User: The target is a BON domain-containing protein from Pedobacter sp. PACM 27299.

Target sequence: MKTDEEIRKEVILAIQGEPILNQTELNVVVKDGIVTMMGTVNSSSKKFSAWRIAAGIQSVRAVELEIIVLPALNVNKGDDIKRFF

Starting nanobody, numbered sequentially along the chain: QVQLQESGGGLVQAGGSLRLSCAVSGSISDGDDVGWYRQAPGKQREFVASIIGLGFTNYRDSVKGRFTISRDNAKNTVYLQMNSLKPEDTAVYYCNAHVLNARRGNLFYNYWGQGTQVTVSS

Predicted starting complex, target first:
């Protein structure tokens, strides 16, 4: 069974290994197998990629997204991005 | 709770085809992501394909054009059609679901199936 710190390191290493996420500053916190991802990205594709990486790790029980997409003007008004984002 | 059950794995010769099924029990909405990962012995589990809703699909580059993911909402089942199979596709294939918490729009629970073995002989 992996500890929360082992999960956190695995998530960070996987993010660092993803080329689309280079130059992206994300903070990762893990508690009781729940990964919380925080920070800012400049596209929905990057937010999706970060989420996908964390969600694909077997020992992760859940992922909480606190990632803000900038420039995100359309996200906040009339945005039909499905409830996912 | 969501439970996932894979089926359809087996032994096939290179160039052949298999169709994997993932039967989903429990509540899945159109914002939830269902897909497939695979894991070969001694390697890390890797993403293969996923579908959100009825048509937002994503594929690992090495399977694009050969694999097709689809979802049948009436049967609450997700399929992975695998064509032109190669020995490198040999792995245990796991169904995976990420279910949005109804109370929190930013929390996704992670569920895994038990896996189904796919073996592609040369």
């Amino acid at each position: 069974m992996k500890t929360d710190e082992e999960i956190r390191k695995e998530v960070i290493l996987a993010i660092q290994g993803e080329p689309i996420l280079n130059q992206t500053e994300l903070n990762v916190v893990v508690k009781d197998g729940i990964v919380t991802m925080m920070g800012t990205v400049n596209s929905s594709s990057k937010k999706f990629s970060a989420w996908r990486i964390a969600a694909g790790i077997q020992s992760v029980r859940a992922v909480e997204l606190e990632i803000i997409v900038l420039p995100a003007l359309n996200v906040n008004k009339g945005d039909d991005i499905k409830r996912f984002f | 709770q969501v439970q996932l059950q894979e089926s359809g794995g087996g032994l096939v010769q290179a160039g052949g085809s298999l169709r994997l099924s993932c039967a989903v029990s429990g509540s899945i909405s159109d914002g939830d992501d269902v897909g497939w990962y695979r894991q070969a012995p001694g390697k890390q589990r890797e993403f293969v394909a996923s579908i959100i809703g009825l048509g937002f699909t994503n594929y690992r580059d090495s399977v694009k054009g050969r694999f097709t993911i689809s979802r049948d909402n009436a049967k609450n089942t997700v399929y992975l059609q695998m064509n032109s199979l190669k020995p490198e596709d040999t792995a245990v294939y796991y169904c995976n679901a990420h279910v949005l918490n109804a109370r929190r729009g930013n929390l996704f629970y992670n569920y895994w199936g038990q896996g189904t073995q796919v073996t592609v002989s040369s």

Reply: The structures here are modeled, and every effect on binding is a prediction drawn from them, not a measurement.

User: The binder's Phe108, in CDR3, packs against the target's Trp51, Leu65 and Phe84 and makes a backbone hydrogen bond with Val63. What does F108V do?

Reply: The mutant is a far poorer predicted binder, with no reliable pose, so the starting design remains the parent. Valine is probably too short to fill the hydrophobic space the ring occupies.

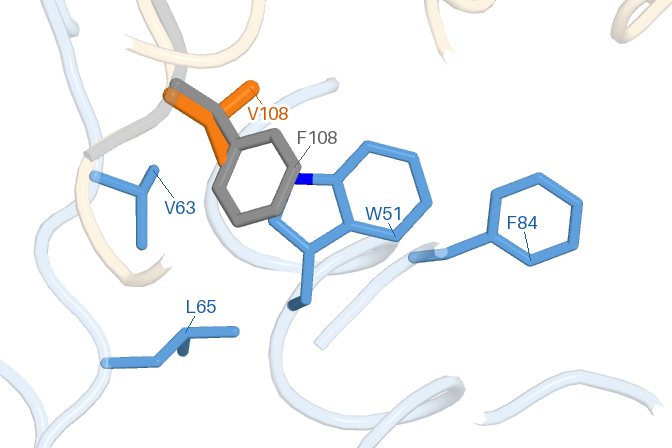
F108V beside target Trp51, Val63, Leu65 and Phe84, with the old side chain gray, the new one orange and target residues blue. Dashes in these pictures mark polar contacts in a single prediction; the discussion ignores those that don't recur across predictions.

User: Asn106 in CDR3 hydrogen-bonds to the target's Glu66 and the backbone of Leu65. What about N106R?

Reply: This is a much poorer predicted binder, and it is dropped. The model settles on no clear pose. Despite the nearby glutamates, a long arginine may not fit where the two backbones meet.

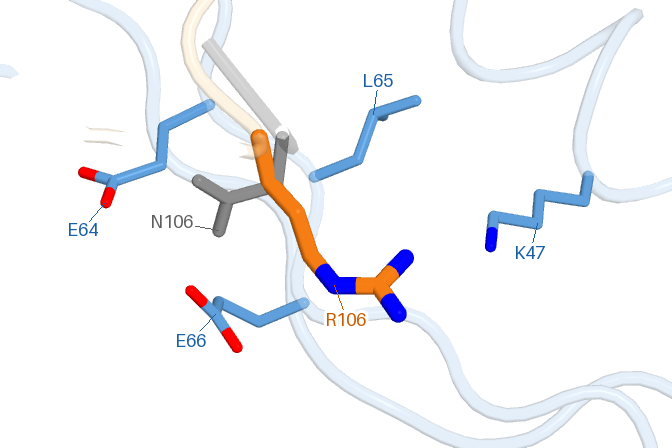
N106R with target Lys47, Glu64, Leu65 and Glu66.

User: Suppose N106Y replaces that same asparagine, together with N110D. In CDR3, Asn110 hydrogen-bonds to the backbone of target Ala55, Val60 and Arg61, and packs on Arg61.

Reply: The pair gives a far poorer predicted binder with an uncertain pose, so the parent stays. Tyrosine may crowd position 106, and aspartate cannot donate hydrogen bonds as an amide does, but their effects cannot be separated.

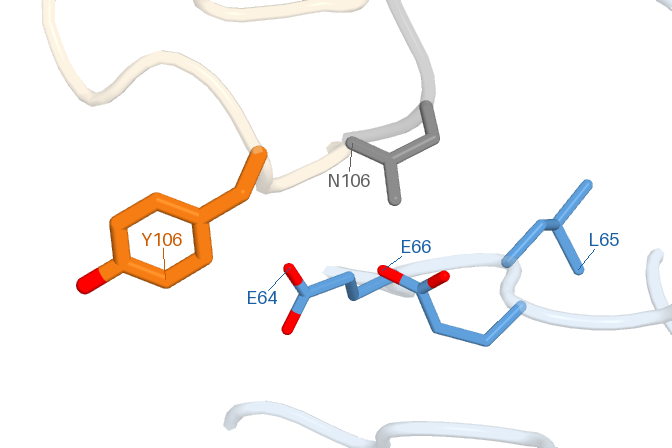
N106Y, laid onto the parent's pose, with target Glu64, Leu65 and Glu66.

User: His98 in CDR3 lies against the target's Trp51 and Ala55, hydrogen-bonding to the Ala55 backbone. How does H98L fare?

Reply: It is a far better predicted binder and becomes the parent. Leu98 packs on Trp51, Ala55 and now Arg52, while the binder's framework Tyr37 gains a hydrogen bond to that arginine's backbone. A nonpolar side chain seems to suit this helix face well enough to outweigh the lost histidine bond.

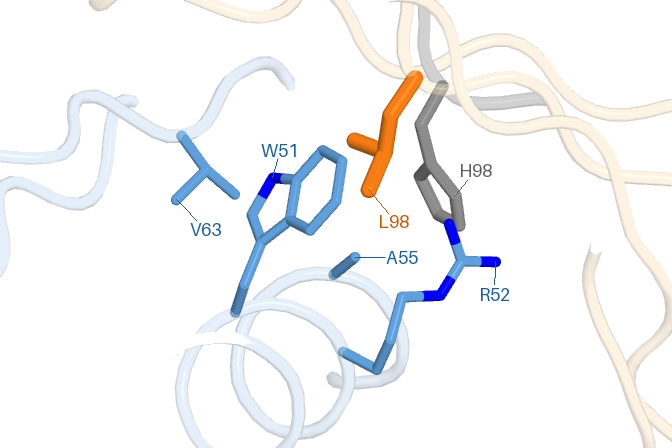
H98L with target Trp51, Arg52, Ala55 and Val63.

User: With Leu98 resting on target Trp51, Arg52 and Ala55, what happens with L98I?

Reply: The result is a much poorer predicted binder, so leucine stays. Isoleucine touches the same residues, leaving the drop unexplained by contacts. Its branch next to the backbone may fit the site less well.

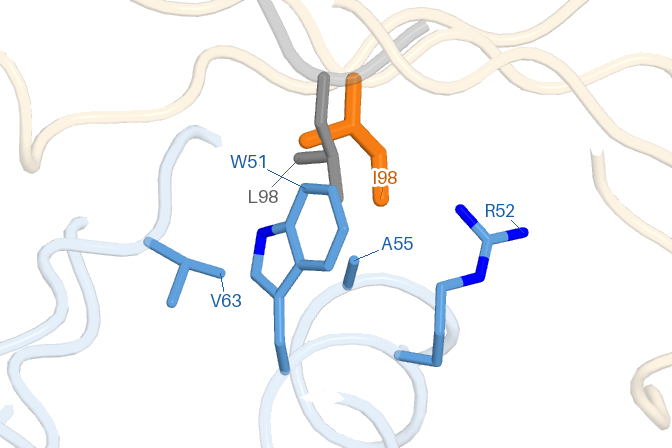
L98I with target Trp51, Arg52, Ala55 and Val63.

User: In CDR2, Asn58 packs on the target's Phe48. And N58I?

Reply: That mutant is a poorer predicted binder and is not kept. Ile58 only grazes Phe48 and the target's Arg52, so it probably gives up a polar group without gaining useful packing.

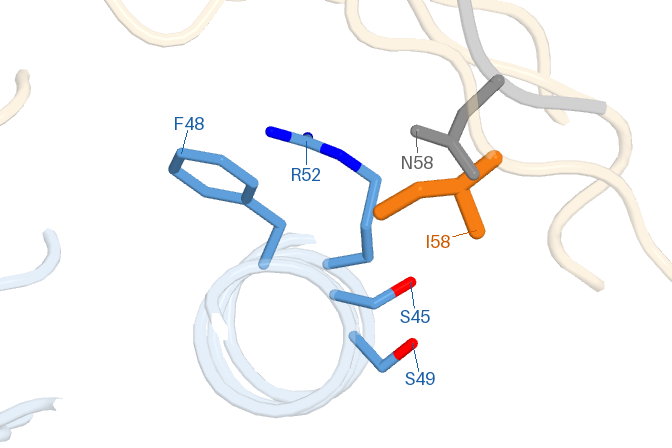
N58I with target Ser45, Phe48, Ser49 and Arg52.

User: Leu107 in CDR3 rests against the target's Glu64. What is the effect of L107I?

Reply: It makes a poorer predicted binder, and the parent is unchanged. Ile107 still packs on Glu64, so the contacts offer no explanation.

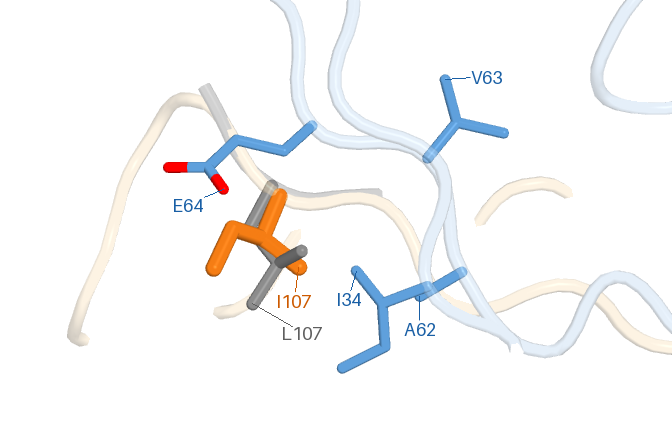
L107I with target Ile34, Ala62, Val63 and Glu64.

User: What about G31N with I52F? Gly31 in CDR1 just brushes the target's Trp51, and Ile52 in CDR2 packs on Phe48 and Trp51.

Reply: Together they make a better predicted binder, which becomes the parent. Asn31 hydrogen-bonds to the target's Arg83 and packs on Phe84, while Phe52 meets Trp51, Asp80, Ile81 and Phe84. The binder's Phe56 also reaches Ile81, and its Leu100 reaches Phe84. Larger side chains seem to engage the target's C-terminal loop, though this mutant cannot show which matters more.

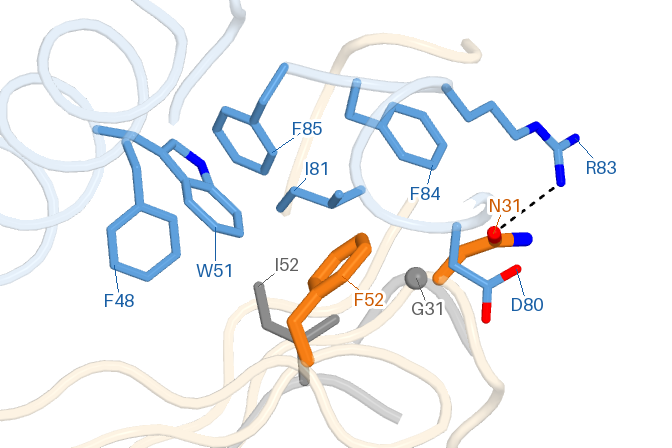
I52F and G31N with target Phe48, Trp51, Asp80, Ile81, Arg83, Phe84 and Phe85.

User: Leu54 in CDR2 makes only glancing contact with the target's Asp80. How does L54D compare?

Reply: This mutant is a better predicted binder and takes over as the parent. Asp54 forms a salt bridge with the target's Lys82, which also gains hydrogen bonds from the binder's Asp30 and Asn31. The binder's Asp33 adds a backbone hydrogen bond with target Arg52. Meanwhile, Asn31 releases Arg83, and Phe52 leaves Ile81 and Phe84. The likely benefit is that an underused greasy side chain becomes a charge partner for a basic loop.

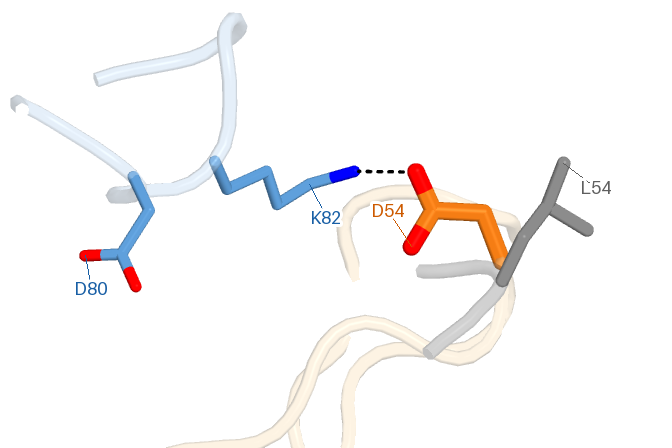
L54D with target Asp80 and Lys82.

User: Phe56 in CDR2 packs on target Ile81 and Lys82, and Arg104 in CDR3 forms a salt bridge with Glu64. What do F56Y and R104Y do together?

Reply: The mutant is a comparable predicted binder, so the parent stays. Tyr56 packs on Asp80 and Ile81 and hydrogen-bonds to their backbone, while Tyr104 finds no lasting contact. The changes could offset each other, or both could matter little.

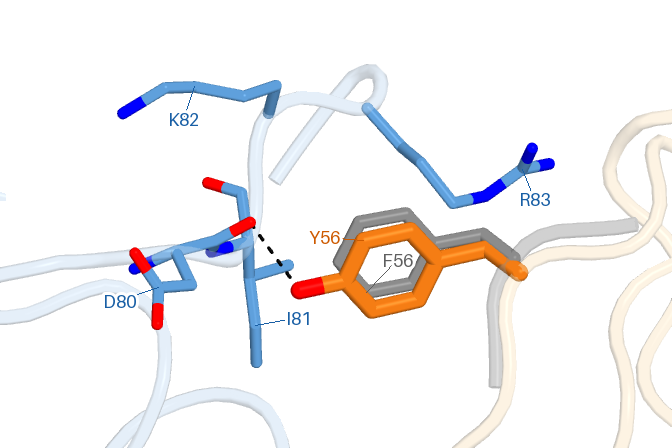
F56Y with target Asp80, Ile81, Lys82 and Arg83.

User: The binder's Phe52 now contacts target Phe48, Trp51, Lys82 and Phe85. What if F52I restores the original residue?

Reply: The reversal is a poorer predicted binder, so phenylalanine stays. Ile52 hardly reaches Phe48, Trp51 and Phe85. The binder's Asp30 and Asn31 lose their bonds to Lys82, and Asp33 its backbone bond with target Arg52, although Asn106 regains Glu66. This isolates a contribution from the ring, which probably holds the target's helix and loop together against the binder.

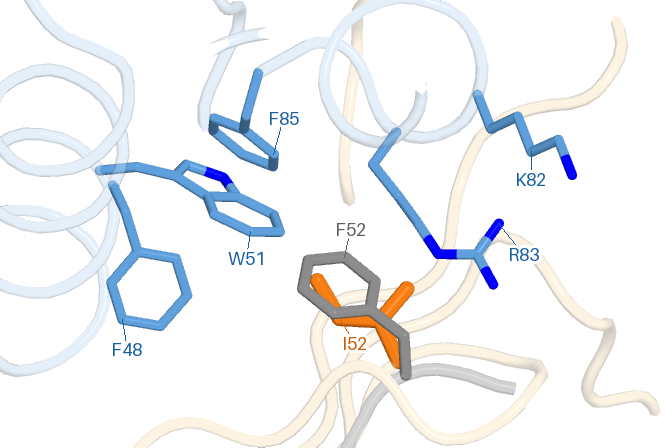
F52I with target Phe48, Trp51, Lys82, Arg83 and Phe85.

User: Phe108 still sits among target Trp51, Leu65 and Phe84, with its backbone bonded to Val63. What about F108Y?

Reply: It is neither a better nor a poorer predicted binder, and it is not adopted. Tyr108 keeps Trp51, Leu65 and the backbone bond, but it loses Phe84, as do the binder's Asn31 and Leu100. Set beside the valine mutant, this suggests that the site needs a large ring and can accommodate a hydroxyl.

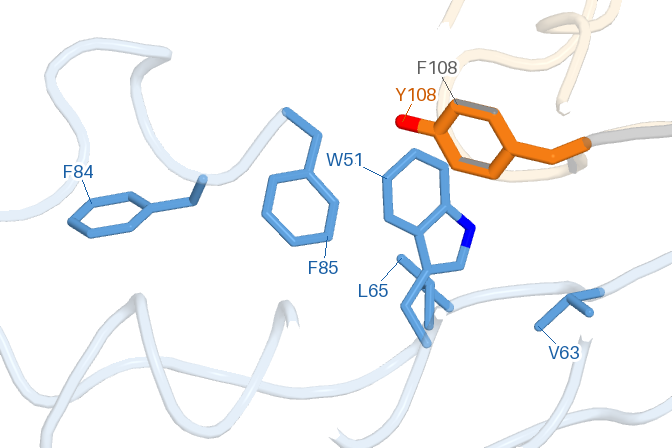
F108Y with target Trp51, Val63, Leu65, Phe84 and Phe85.

User: Consider N58Q with L107Y, where Asn58 touches the target's Phe48 and Leu107 touches Glu64.

Reply: This pair is about as good a predicted binder as the parent, which stays. Gln58 keeps Phe48, and Tyr107 spreads across Ile34, Ala62 and Glu64, while the binder's Tyr109 loses Ala62. The wider coverage may partly just replace a neighbor's contact.

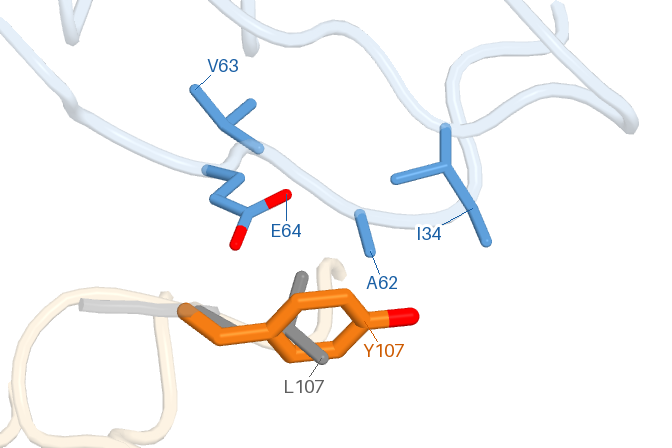
L107Y with target Ile34, Ala62, Val63 and Glu64.

User: How about F56Y with N110S? Phe56 lies on target Ile81 and Lys82. Asn110 packs on Ala55 and hydrogen-bonds to the backbone of Ala55, Val60 and Arg61.

Reply: The outcome is a similar predicted binder, and neither mutation is kept. Tyr56 packs along Asp80, Ile81 and Lys82 and bonds to the Asp80 backbone. Ser110 retains only the backbone pairing with Arg61. The asparagine's side-chain bonds look dispensable, unless the tyrosine compensates for them.

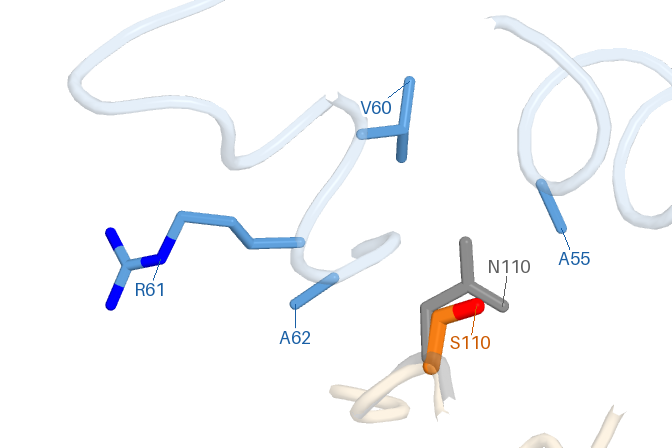
N110S with target Ala55, Val60, Arg61 and Ala62.

User: Tyr109 in CDR3 packs on the target's Ala62. What does Y109W change?

Reply: It is an essentially equivalent predicted binder, so tyrosine stays. Trp109 covers Arg61 as well as Ala62, and the binder's Leu107 also reaches Ala62. There seems to be room for a bigger ring here, but little reward.

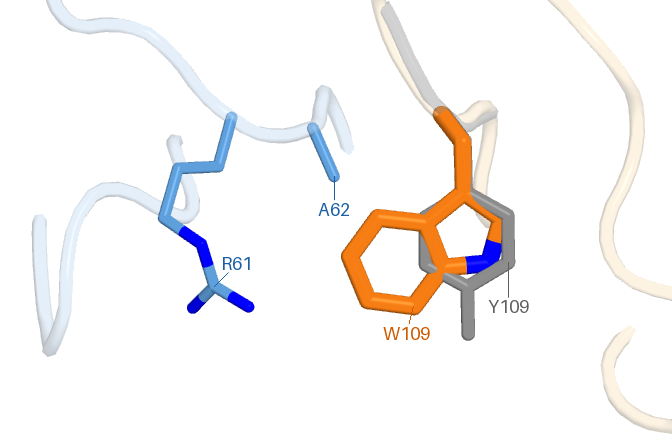
Y109W with target Arg61 and Ala62.

User: Asn31 hydrogen-bonds to the target's Lys82 and packs on Phe84, and Asn106 bonds to the Leu65 backbone. What about N31Q with N106S?

Reply: As a predicted binder, this mutant is level with the parent and does not replace it. Gln31 has no stable contact, and the binder's Asp54 switches its salt bridge from Lys82 to Arg83. Ser106 keeps the backbone pairing with Leu65 and hydrogen-bonds to Glu64 and Glu66. A small polar residue apparently fits where arginine and tyrosine may be too bulky.

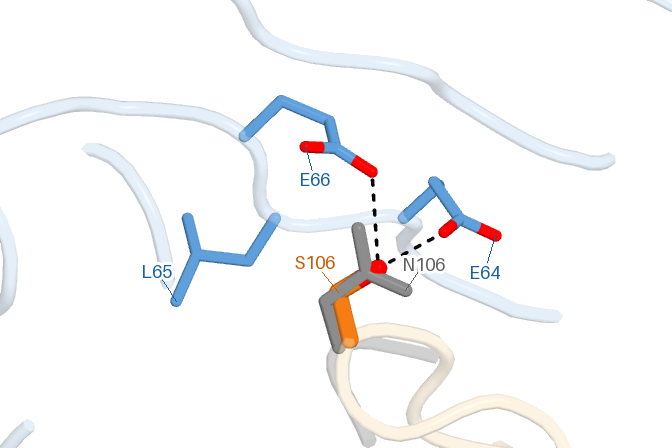
N106S with target Glu64, Leu65 and Glu66.

User: With Asn31 on target Lys82 and Phe84, and Leu107 on Glu64, how do N31D and L107V fare?

Reply: They give a predicted binder much like the parent, which is retained. Asp31 forms salt bridges with Lys82 and Arg83, but neither it nor the binder's Leu100 packs on Phe84, so charge pairing may be traded for packing. Val107 stays on Glu64. Since valine also branches next to the backbone, branching alone is an unconvincing explanation for the L107I result.

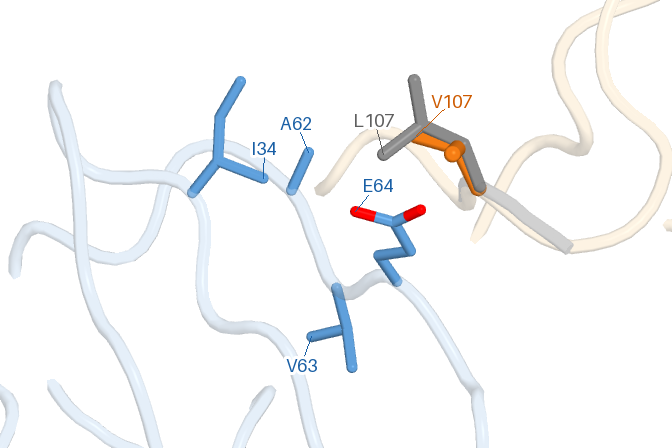
L107V with target Ile34, Ala62, Val63 and Glu64.

User: Arg104 has its salt bridge to the target's Glu64. What does R104Y do alone?

Reply: It is no better or poorer a predicted binder, and the parent stands. Tyr104 makes no persistent contact, the binder's Asp30 and Asn31 lose their bonds to Lys82, and Leu100 leaves Phe84. The Glu64 salt bridge appears to contribute little.

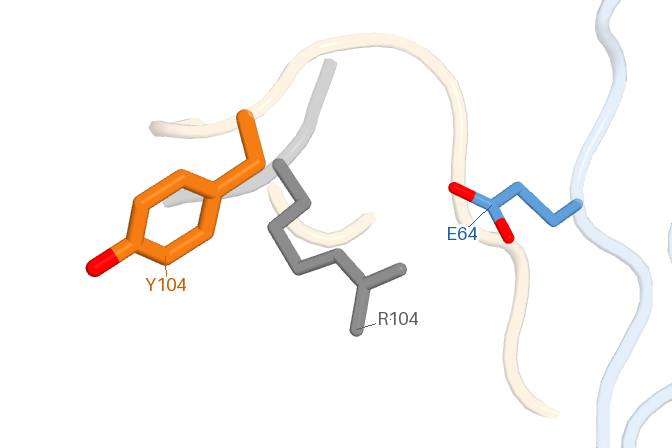
R104Y with target Glu64.

User: Which design is best overall, and what does this target want from a binder?

Reply: The best carries G31N, I52F, L54D and H98L. It is a far better predicted binder than the starting nanobody, with a confidently modeled interface.

Final sequence: QVQLQESGGGLVQAGGSLRLSCAVSGSISDNDDVGWYRQAPGKQREFVASIFGDGFTNYRDSVKGRFTISRDNAKNTVYLQMNSLKPEDTAVYYCNALVLNARRGNLFYNYWGQGTQVTVSS

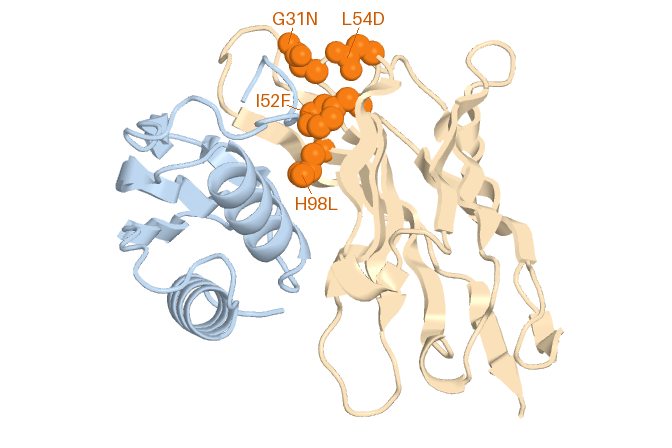
The whole final complex, with the target pale blue, the binder pale orange and side chains that differ from the start as orange spheres.

The predictions favor well-shaped hydrophobic side chains around the target's Trp51. That means leucine at binder position 98, phenylalanine at 52, and phenylalanine or tyrosine at 108. Beside them, the binder's Asp33, Tyr37 and Asn96 give the target's Arg52 polar partners, though these positions are untested.

Along the target's strand, the models favor keeping CDR3's backbone pairing through positions 106, 108 and 110. Asparagine suits 106 and 110, and serine is tolerated at each in a double mutant. Facing the basic loop around the target's Lys82 and Arg83, they favor aspartate at binder position 54 and accept several polar residues at 31. Extra aromatic bulk or hydrogen bonding at 56, 104, 107 and 109 brings no clear predicted gain.

The predictions argue against valine at 108, arginine and possibly other bulky residues at 106, and isoleucine at 52, 58, 98 or 107.